Redesigning an antibody Fv against an archaeal winged helix-turn-helix protein

The starting design was an antibody Fv set against a largely helical patch of a winged helix-turn-helix domain-containing protein from Candidatus Bathyarchaeota. Every structure here, and every gain, loss or tie in binding, was computed rather than measured.

Target sequence: MSITYTLMHMSVEEYAKEKLWPILVETVHAIVMYPHHKAYTREVILNEKPDITPAELAMRLKITLGEALVIMHELTEEKRVES

Starting design: VH: QVQLVQSGAEVKKPGSSVKVSCKTSGGELDFYLINWVRQAPGQGPEWMGRVLLFNDLINYAQKFQGRITITADKSTSTAYMELSSLTSEDTAIYYCARLDLSQSPKSKEYWGQGTLVTVSS VL: QSVLTQPPSASGTPGQRVTISCSGSSSNIGRSGVNWYQHLPGTAPKLLMSSNNRRASGVPARFSGSKSGTSASLAISGLRSEDEADYYCASADSSLDGYVFGGGTKLTVL

Here is the predicted structure of the unmutated complex.
């Protein structure tokens, strides 16, 4: 049974509990303004408030918590790779 | 080549307003963070506010709240800063500074040449 | 009065290492990254350092930055005559809900 077949047959509640991260990432990457939000976070917000939480980021950018979580995770991984 | 060209020097009377323009070239205005900074004679720079158009994010320094308006015109790639109720303490060189986020993480910050505003009776 | 405090002047001879200090508070340097700007006479200011120690594009490695507690420092090694300029530190400030600069340090190369 492929992972694709399993996802196609899961209930809404099963999707909400399972595989949330890959689905969230796909959804966030489809947001037209996501590259702008990520760039502003990388270049400005993290310089000005390095300890910002995803919830605070969401409020500042007027974006969803889900988008903020993906942005913060990806930028944290960028820092790890650079060090 | 990125150039930020500001409007020319102005002499203003107390109580009037000034509107400084900052024309930029290259790239889309939506990717630009534009800061406004002034420097009075013998003083350090003073941040006045900024605009990021793609989210309608405009922030004003508390000191200027109520007297400052920052706007932009995408069709002419020009940002504006208007300061009202001028006093002699507003005499300064006014700068716009642009951060181009489209090249992140290699974003660069560029400054205009400055606009001298002199407020005198 | 600038929110961030810098010495008004500094000097050195070519080849020396000089350090410019910047003193702030828990509402700015203590919780926010520090930027440094170079202002050469007759030109526009230029971003030199961001996030305490990240050199802007094209800035030589002889420029370095650091931060400890509520204070920051810009160091210039191998001092050159073209380094003669005004230097400003800057940081976000949570109590003012804004961005603040130091009063500037005039660096003279003797």
């Amino acid at each position: 049974m492929s992972i694709t077949y399993t996802l196609m047959h899961m209930s809404v509640e099963e999707y909400a509990k399972e595989k949330l991260w890959p689905i969230l990432v796909e959804t966030v990457h489809a947001i037209v303004m996501y590259p702008h939000h990520k760039a502003y976070t990388r270049e400005v917000i993290l310089n000005e408030k390095p300890d910002i939480t995803p919830a605070e980021l969401a409020m500042r950018l007027k974006i969803t918590l889900g988008e903020a979580l993906v942005i913060m995770h990806e930028l944290t991984e960028e820092k790890r790779v650079e060090s | 080549q990125v150039q930020l060209v500001q409007s020319g020097a102005e002499v203003k009377k107390p109580g009037s307003s000034v509107k400084v323009s900052c024309k930029t070239s290259g790239g889309e205005l939506d990717f630009y963070l534009i800061n406004w900074v002034r420097q009075a004679p013998g003083q350090g720079p003073e941040w006045m506010g900024r605009v990021l158009l793609f989210n309608d994010l405009i922030n004003y320094a508390q000191k200027f709240q109520g007297r400052i308006t920052i706007t932009a015109d995408k069709s002419t790639s020009t940002a504006y800063m208007e300061l009202s109720s001028l006093t002699s303490e507003d005499t300064a060189i006014y700068y716009c500074a642009r951060l181009d986020l489209s090249q992140s993480p290699k974003s660069k910050e560029y400054w205009g040449q400055g606009t001298l505003v002199t407020v005198s009776s | 009065q600038s929110v961030l405090t810098q010495p008004p002047s500094a000097s050195g001879t070519p080849g020396q290492r000089v350090t410019i200090s910047c003193s702030g508070s828990s509402s700015n340097i203590g919780r926010s990254g520090v930027n440094w700007y170079q202002h050469l006479p007759g030109t526009a200011p230029k971003l030199l350092m961001s996030s305490n120690n990240r050199r802007a594009s094209g800035v030589p490695a002889r420029f370095s930055g650091s931060k400890s507690g509520t204070s920051a420092s810009l160091a210039i090694s191998g001092l050159r005559s073209e380094d003669e300029a005004d230097y400003y530190c800057a940081s976000a400030d949570s109590s003012l809900d804004g961005y603040v600069f130091g009063g500037g340090t005039k660096l003279t190369v003797l």

Binder residues carry H: for the heavy chain or L: for the light chain, target residues have no prefix, and numbering is sequential along each chain. Heavy-chain CDR-H1 and CDR-H2 covered Met33, His36, His37, Tyr40 and Val44, with H:Arg50 forming a salt bridge to Glu48. CDR-H3 lay across Ala39, Tyr40, Arg42 and Glu43, while the light chain met Asn47 and Glu48. Each round was compared with the parent sequence, meaning the best design up to that point.

Round 1. The short version for L:Ser32→Tyr: likely much worse binding. In CDR-L1, the serine had rested against Glu48 and hydrogen-bonded to its backbone. The variant could not be placed reliably on the target, so its contacts were unknown. A bulky ring may not fit where a small hydroxyl had approached the main chain.

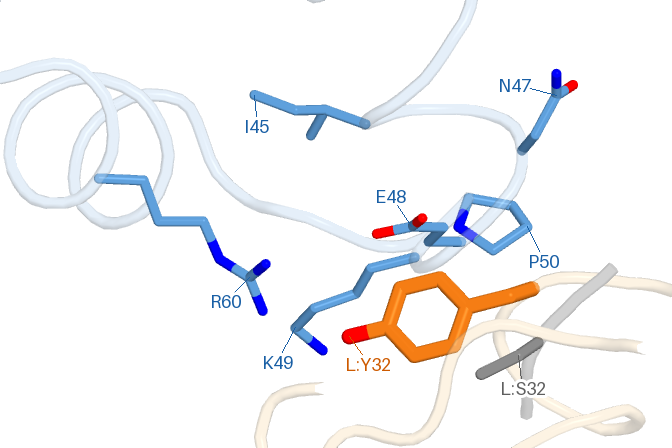
L:Ser32→Tyr near Asn47, Glu48 and Lys49, overlaid on the parent's pose, with the old side chain gray, the new one orange and target residues blue. Each close-up shows one of several predicted models, with close polar atoms joined by dashes; the text follows the consensus of the predictions, so the two can differ.

Round 2. For H:Ser104→Arg, the prediction was a regression from the parent sequence. This CDR-H3 serine had touched Ala39 and Glu43 and hydrogen-bonded to Arg42 and Glu43. No dependable binding arrangement emerged for the variant. Arginine could in principle pair with Glu43, but its length and the nearby positive charge of Arg42 may have counted against it.

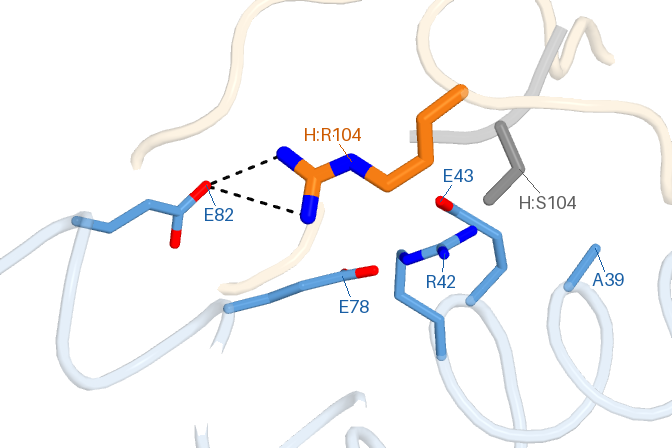
H:Ser104→Arg beside Ala39, Arg42 and Glu43.

Round 3. With L:Ser32→Glu, the binding outlook was likely strongly negative. The model gave no trustworthy placement to compare with the serine's hold on Glu48. Glutamate would bring a negative charge close to that acidic residue, although the tyrosine result suggested that size alone could be a problem.

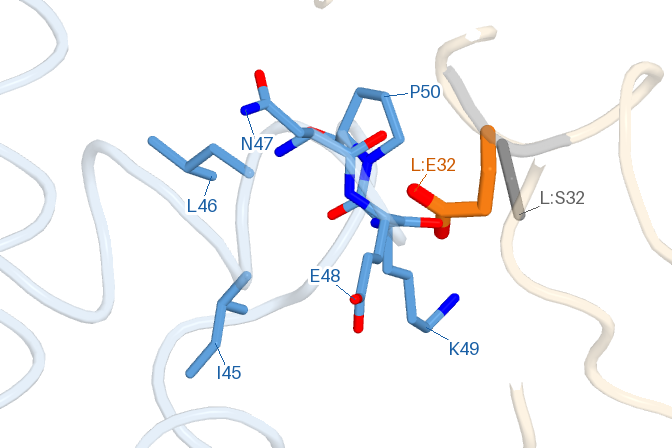
L:Ser32→Glu near Asn47, Glu48 and Lys49, overlaid on the parent's pose.

Round 4. The variant combining H:Ser104→Asp and L:Ser32→Asn was predicted to lose a great deal of strength against the parent sequence. Both hydrogen-bonding serines were replaced at once, one facing Arg42 and Glu43 and the other facing Glu48. The resulting complex was too uncertain to interpret, and this round alone could not divide the blame.

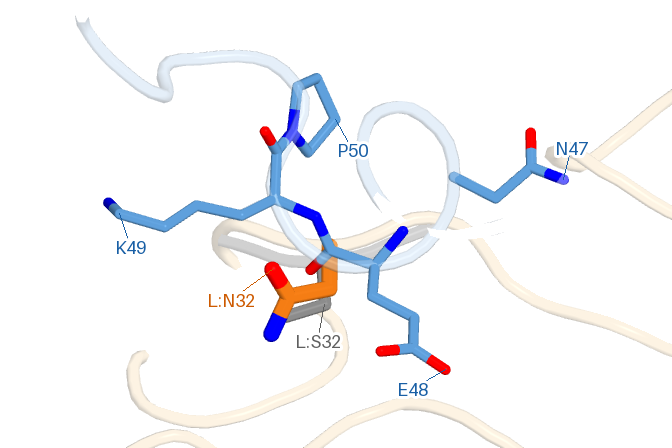
L:Ser32→Asn near Asn47, Glu48 and Lys49, overlaid on the parent's pose.

Round 5. Computationally, the binder carrying H:Ser104→Glu bound less favorably than the parent sequence. Again, its position on the target was unresolved. With both charges now disfavored, a plausible reading was that a small neutral hydroxyl could serve both Arg42 and Glu43, whereas a long charged side chain would repel one of them.

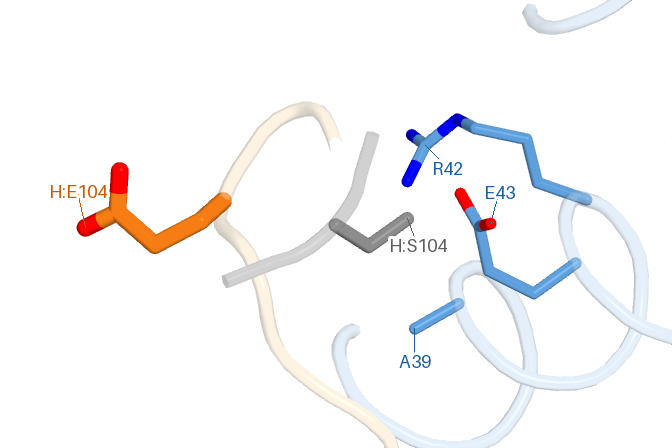
H:Ser104→Glu beside Ala39, Arg42 and Glu43.

Round 6. The binder was changed by L:Ser32→Asn alone, and a large impairment of binding was predicted. No reliable complex was obtained. This replacement was therefore sufficient to explain the loss in round 4, leaving the aspartate's effect unknown. Since aromatic, acidic and neutral amide side chains had all fared badly, the approach to the Glu48 backbone probably depended on serine's small size and geometry.

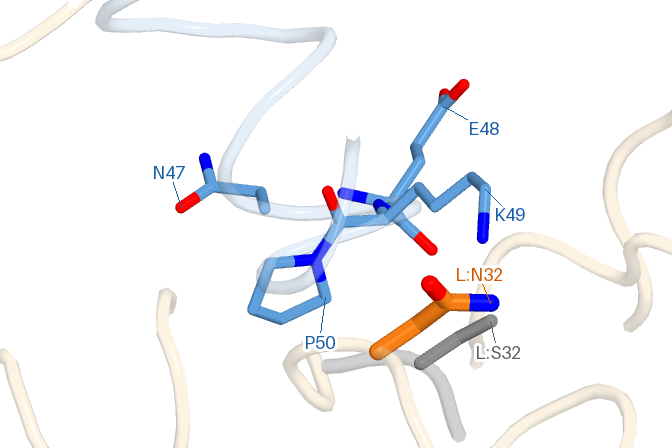
L:Ser32→Asn as a single replacement near Asn47, Glu48 and Lys49, overlaid on the parent's pose.

Round 7. In short, H:Asn55→Leu likely meant much better binding. The CDR-H2 asparagine had hydrogen-bonded to His37 and the Leu61 backbone, whereas leucine nestled against Tyr40 and Leu61. Elsewhere, H:Leu99 reached Glu43 and H:Pro105 reached Arg42, while H:Leu33 left Tyr40 and Val44, and H:Arg50 lost its hydrogen bond to Tyr40. Burying nonpolar surface was apparently worth more than the surrendered hydrogen bonds, which must compete with water. The variant became the parent sequence.

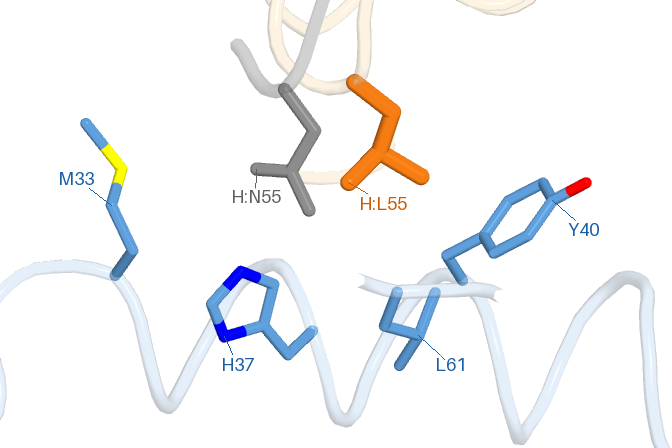
H:Asn55→Leu among Met33, His37, Tyr40 and Leu61.

Round 8. The pair H:Gln103→Gly and H:Lys106→Arg was a predicted improvement on the parent sequence. Neither original CDR-H3 residue had held a steady target contact. Afterwards, the glycine only grazed Pro35, His36 and Ala39, and the arginine still had no lasting partner. Around them, H:Leu101 and H:Ser102 gained backbone hydrogen bonds to His36 and H:Ser107 settled against Glu43, while H:Ser104 lost its Ala39 contact and its hydrogen bonds to Arg42 and Glu43. Glycine's flexibility may have let the loop reseat, but neither replacement was tested alone. Both were carried forward.

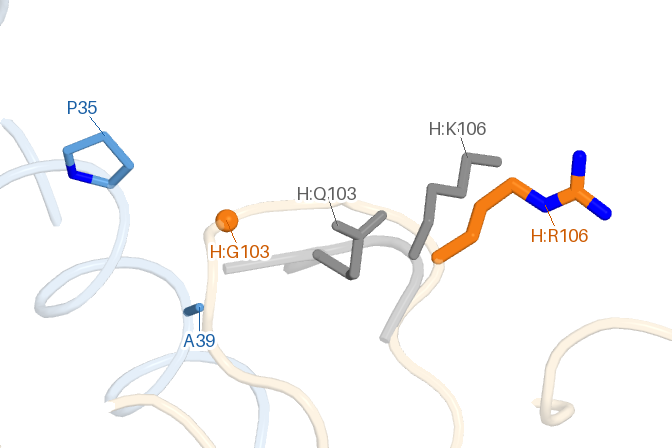
H:Gln103→Gly and H:Lys106→Arg with Pro35 and Ala39, the old binder overlaid on the new pose.

Round 9. For H:Phe54→Ile together with H:Ser102→Lys, the computed binding outlook was strongly negative. The CDR-H2 phenylalanine had lain against Met33, His36 and His37, and the CDR-H3 serine's backbone had bonded to His36. The variant found no convincing placement. Losing the flat ring or putting a long cation near the histidines could each have been responsible.

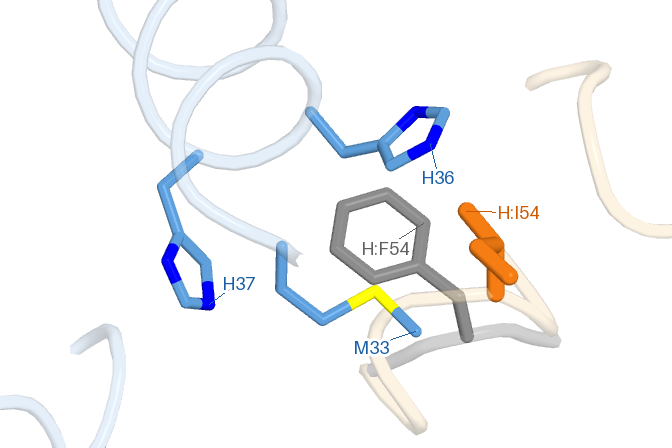
H:Phe54→Ile beside Met33, His36 and His37.

Round 10. The interaction made by the H:Ser107→Gly variant was predicted to keep roughly the strength of the parent sequence. Serine had leaned on Glu43, which glycine scarcely reached. H:Pro105 gained a backbone hydrogen bond to Arg42, H:Phe54 lost touch with Met33, and L:Arg54 moved away from Arg42, ending both a contact and a like-charge encounter. These shifts may have offset one another. The parent sequence kept its serine.

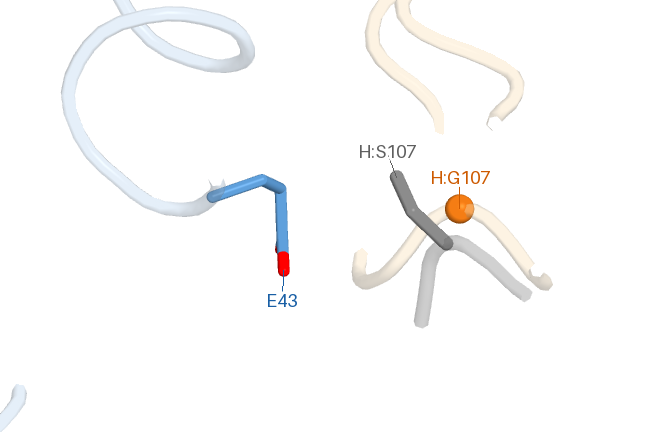
H:Ser107→Gly next to Glu43.

Round 11. In the computation, the binder carrying H:Leu101→Tyr bound far less favorably than the parent sequence. Tyrosine still touched Ala39, Tyr40 and Glu43, as leucine had, but the backbone hydrogen bonds from positions H:101 and H:102 to His36 disappeared, along with the H:Leu99 contact with Glu43. Gains elsewhere, including a salt bridge from L:Arg31 to Asp51, did not compensate. The larger ring probably pushed CDR-H3 out of its close fit.

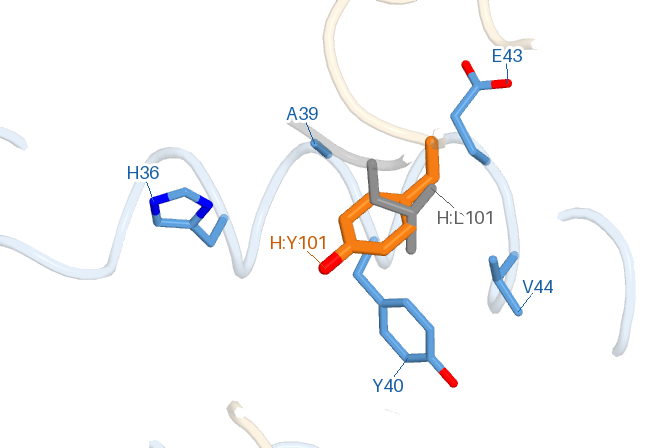
H:Leu101→Tyr among His36, Ala39, Tyr40, Glu43 and Val44, the old binder overlaid on the new pose.

Round 12. The replacement was L:Tyr99→Trp, and what followed was a predicted enhancement of binding. The CDR-L3 tyrosine had lain against Glu48 and hydrogen-bonded to it. Tryptophan preserved both interactions and extended over Asn47. Meanwhile, H:Ser107 exchanged its packing against Glu43 for a hydrogen bond, and H:Ser102 lost its bond to His36. The broader indole likely helped by covering more surface while still offering a donor. It joined the parent sequence.

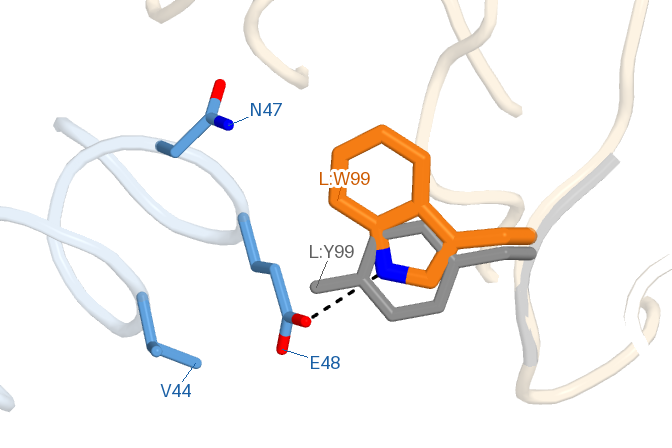
L:Tyr99→Trp beside Val44, Asn47 and Glu48.

Round 13. The verdict on H:Leu55→Arg: likely much worse binding. Arginine gave up leucine's packing with Tyr40 and Leu61, instead touching His37 and Lys62 and hydrogen-bonding to His37 and the backbones of Leu61 and Lys62. H:Arg50 also regained its bond to Tyr40. As with the original asparagine, polar bonds here seemed a poor substitute for nonpolar burial, and a positive charge near Lys62 may have added to the cost.

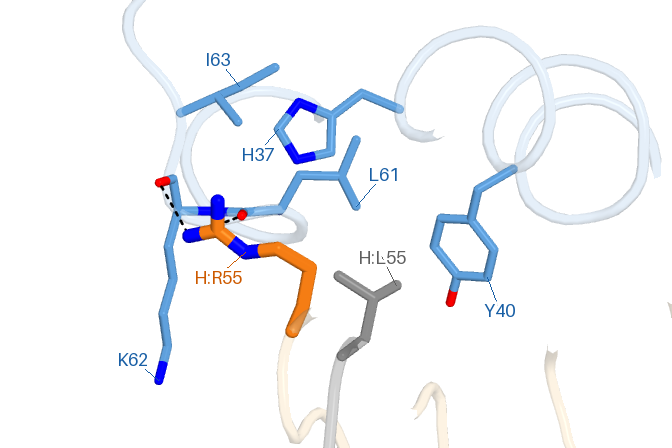
H:Leu55→Arg among His37, Tyr40, Leu61 and Lys62.

Round 14. Together, H:Phe54→Thr and L:Ser51→Ala produced a large predicted regression from the parent sequence. Threonine kept the Met33 contact but lost His36 and His37. In CDR-L2, alanine merely brushed Asn47, to which the serine had hydrogen-bonded through both backbone and side chain. H:Leu55 also shifted from Leu61 to His37, H:Leu101 lost its bond to His36, and L:Ser32 no longer pressed against Glu48. Both ends of the interface had apparently loosened, so neither replacement could be singled out.

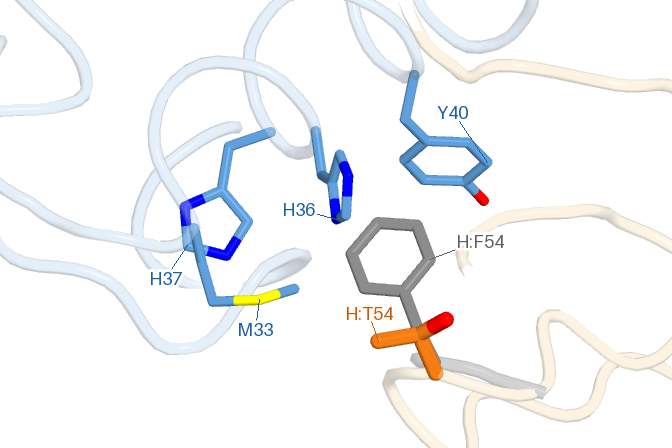
H:Phe54→Thr with Met33, His36, His37 and Tyr40.

Round 15. The outlook for binding with L:Gly33→Asp was likely negative. The aspartate preserved this CDR-L1 position's backbone-to-backbone hydrogen bond with Asn47 and added side-chain contact with it. H:Ser102 regained its bond to His36, H:Ser107 reverted from bonding Glu43 to resting against it, and L:Arg54 lost its packing with Arg42. These contacts did not clearly explain the decline, though an acid near Glu48 may have been unwelcome.

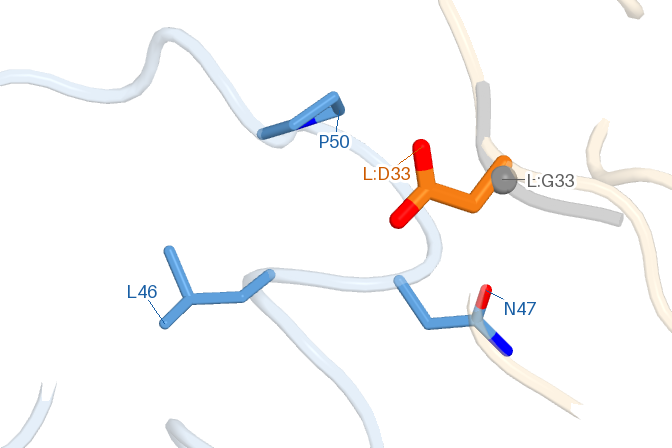
L:Gly33→Asp beside Leu46, Asn47 and Pro50.

The best design overall was the round 12 variant, carrying H:Asn55→Leu, H:Gln103→Gly, H:Lys106→Arg and L:Tyr99→Trp. It was predicted to bind far better than the starting design, with a confidently modelled interface.

Final design: VH: QVQLVQSGAEVKKPGSSVKVSCKTSGGELDFYLINWVRQAPGQGPEWMGRVLLFLDLINYAQKFQGRITITADKSTSTAYMELSSLTSEDTAIYYCARLDLSGSPRSKEYWGQGTLVTVSS VL: QSVLTQPPSASGTPGQRVTISCSGSSSNIGRSGVNWYQHLPGTAPKLLMSSNNRRASGVPARFSGSKSGTSASLAISGLRSEDEADYYCASADSSLDGWVFGGGTKLTVL

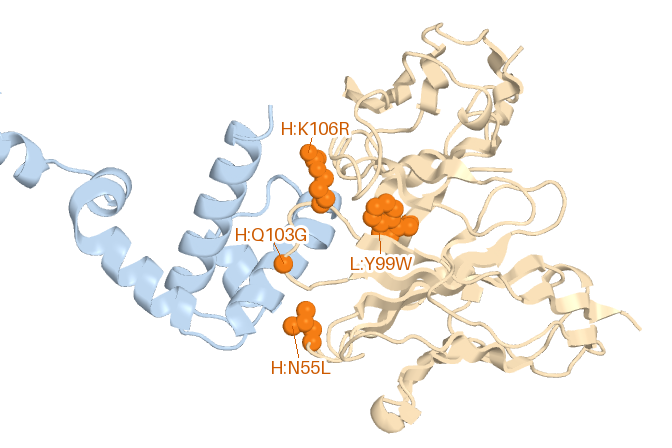
The whole final complex, with the target pale blue, the binder pale orange and side chains that differ from the start as orange spheres.

For this target, the predictions favored nonpolar cover over Met33, His36, His37, Tyr40 and Leu61. The clearest preference was for leucine over polar residues at H:55, supported by H:Leu52 and the rings of H:Phe31 and H:Phe54, although the last was only replaced alongside other changes. In CDR-H3, they favored leucine at H:101, with its backbone bonded to His36, and the pairing of H:Gly103 with H:Arg106. H:Ser107 could give way to glycine with little change.

Around Asn47 and Glu48, the favored design combined small residues at L:Ser32, L:Gly33 and L:Ser51 with a broad hydrogen-bonding ring at L:Trp99. Salt bridges ran from H:Arg50 to Glu48 and from L:Arg54 to Glu43. The predictions argued against enlarging L:32, placing an acid at L:33, crowding H:101 with tyrosine, putting long charged side chains at H:104, or trading the nonpolar fit at H:55 for extra hydrogen bonds.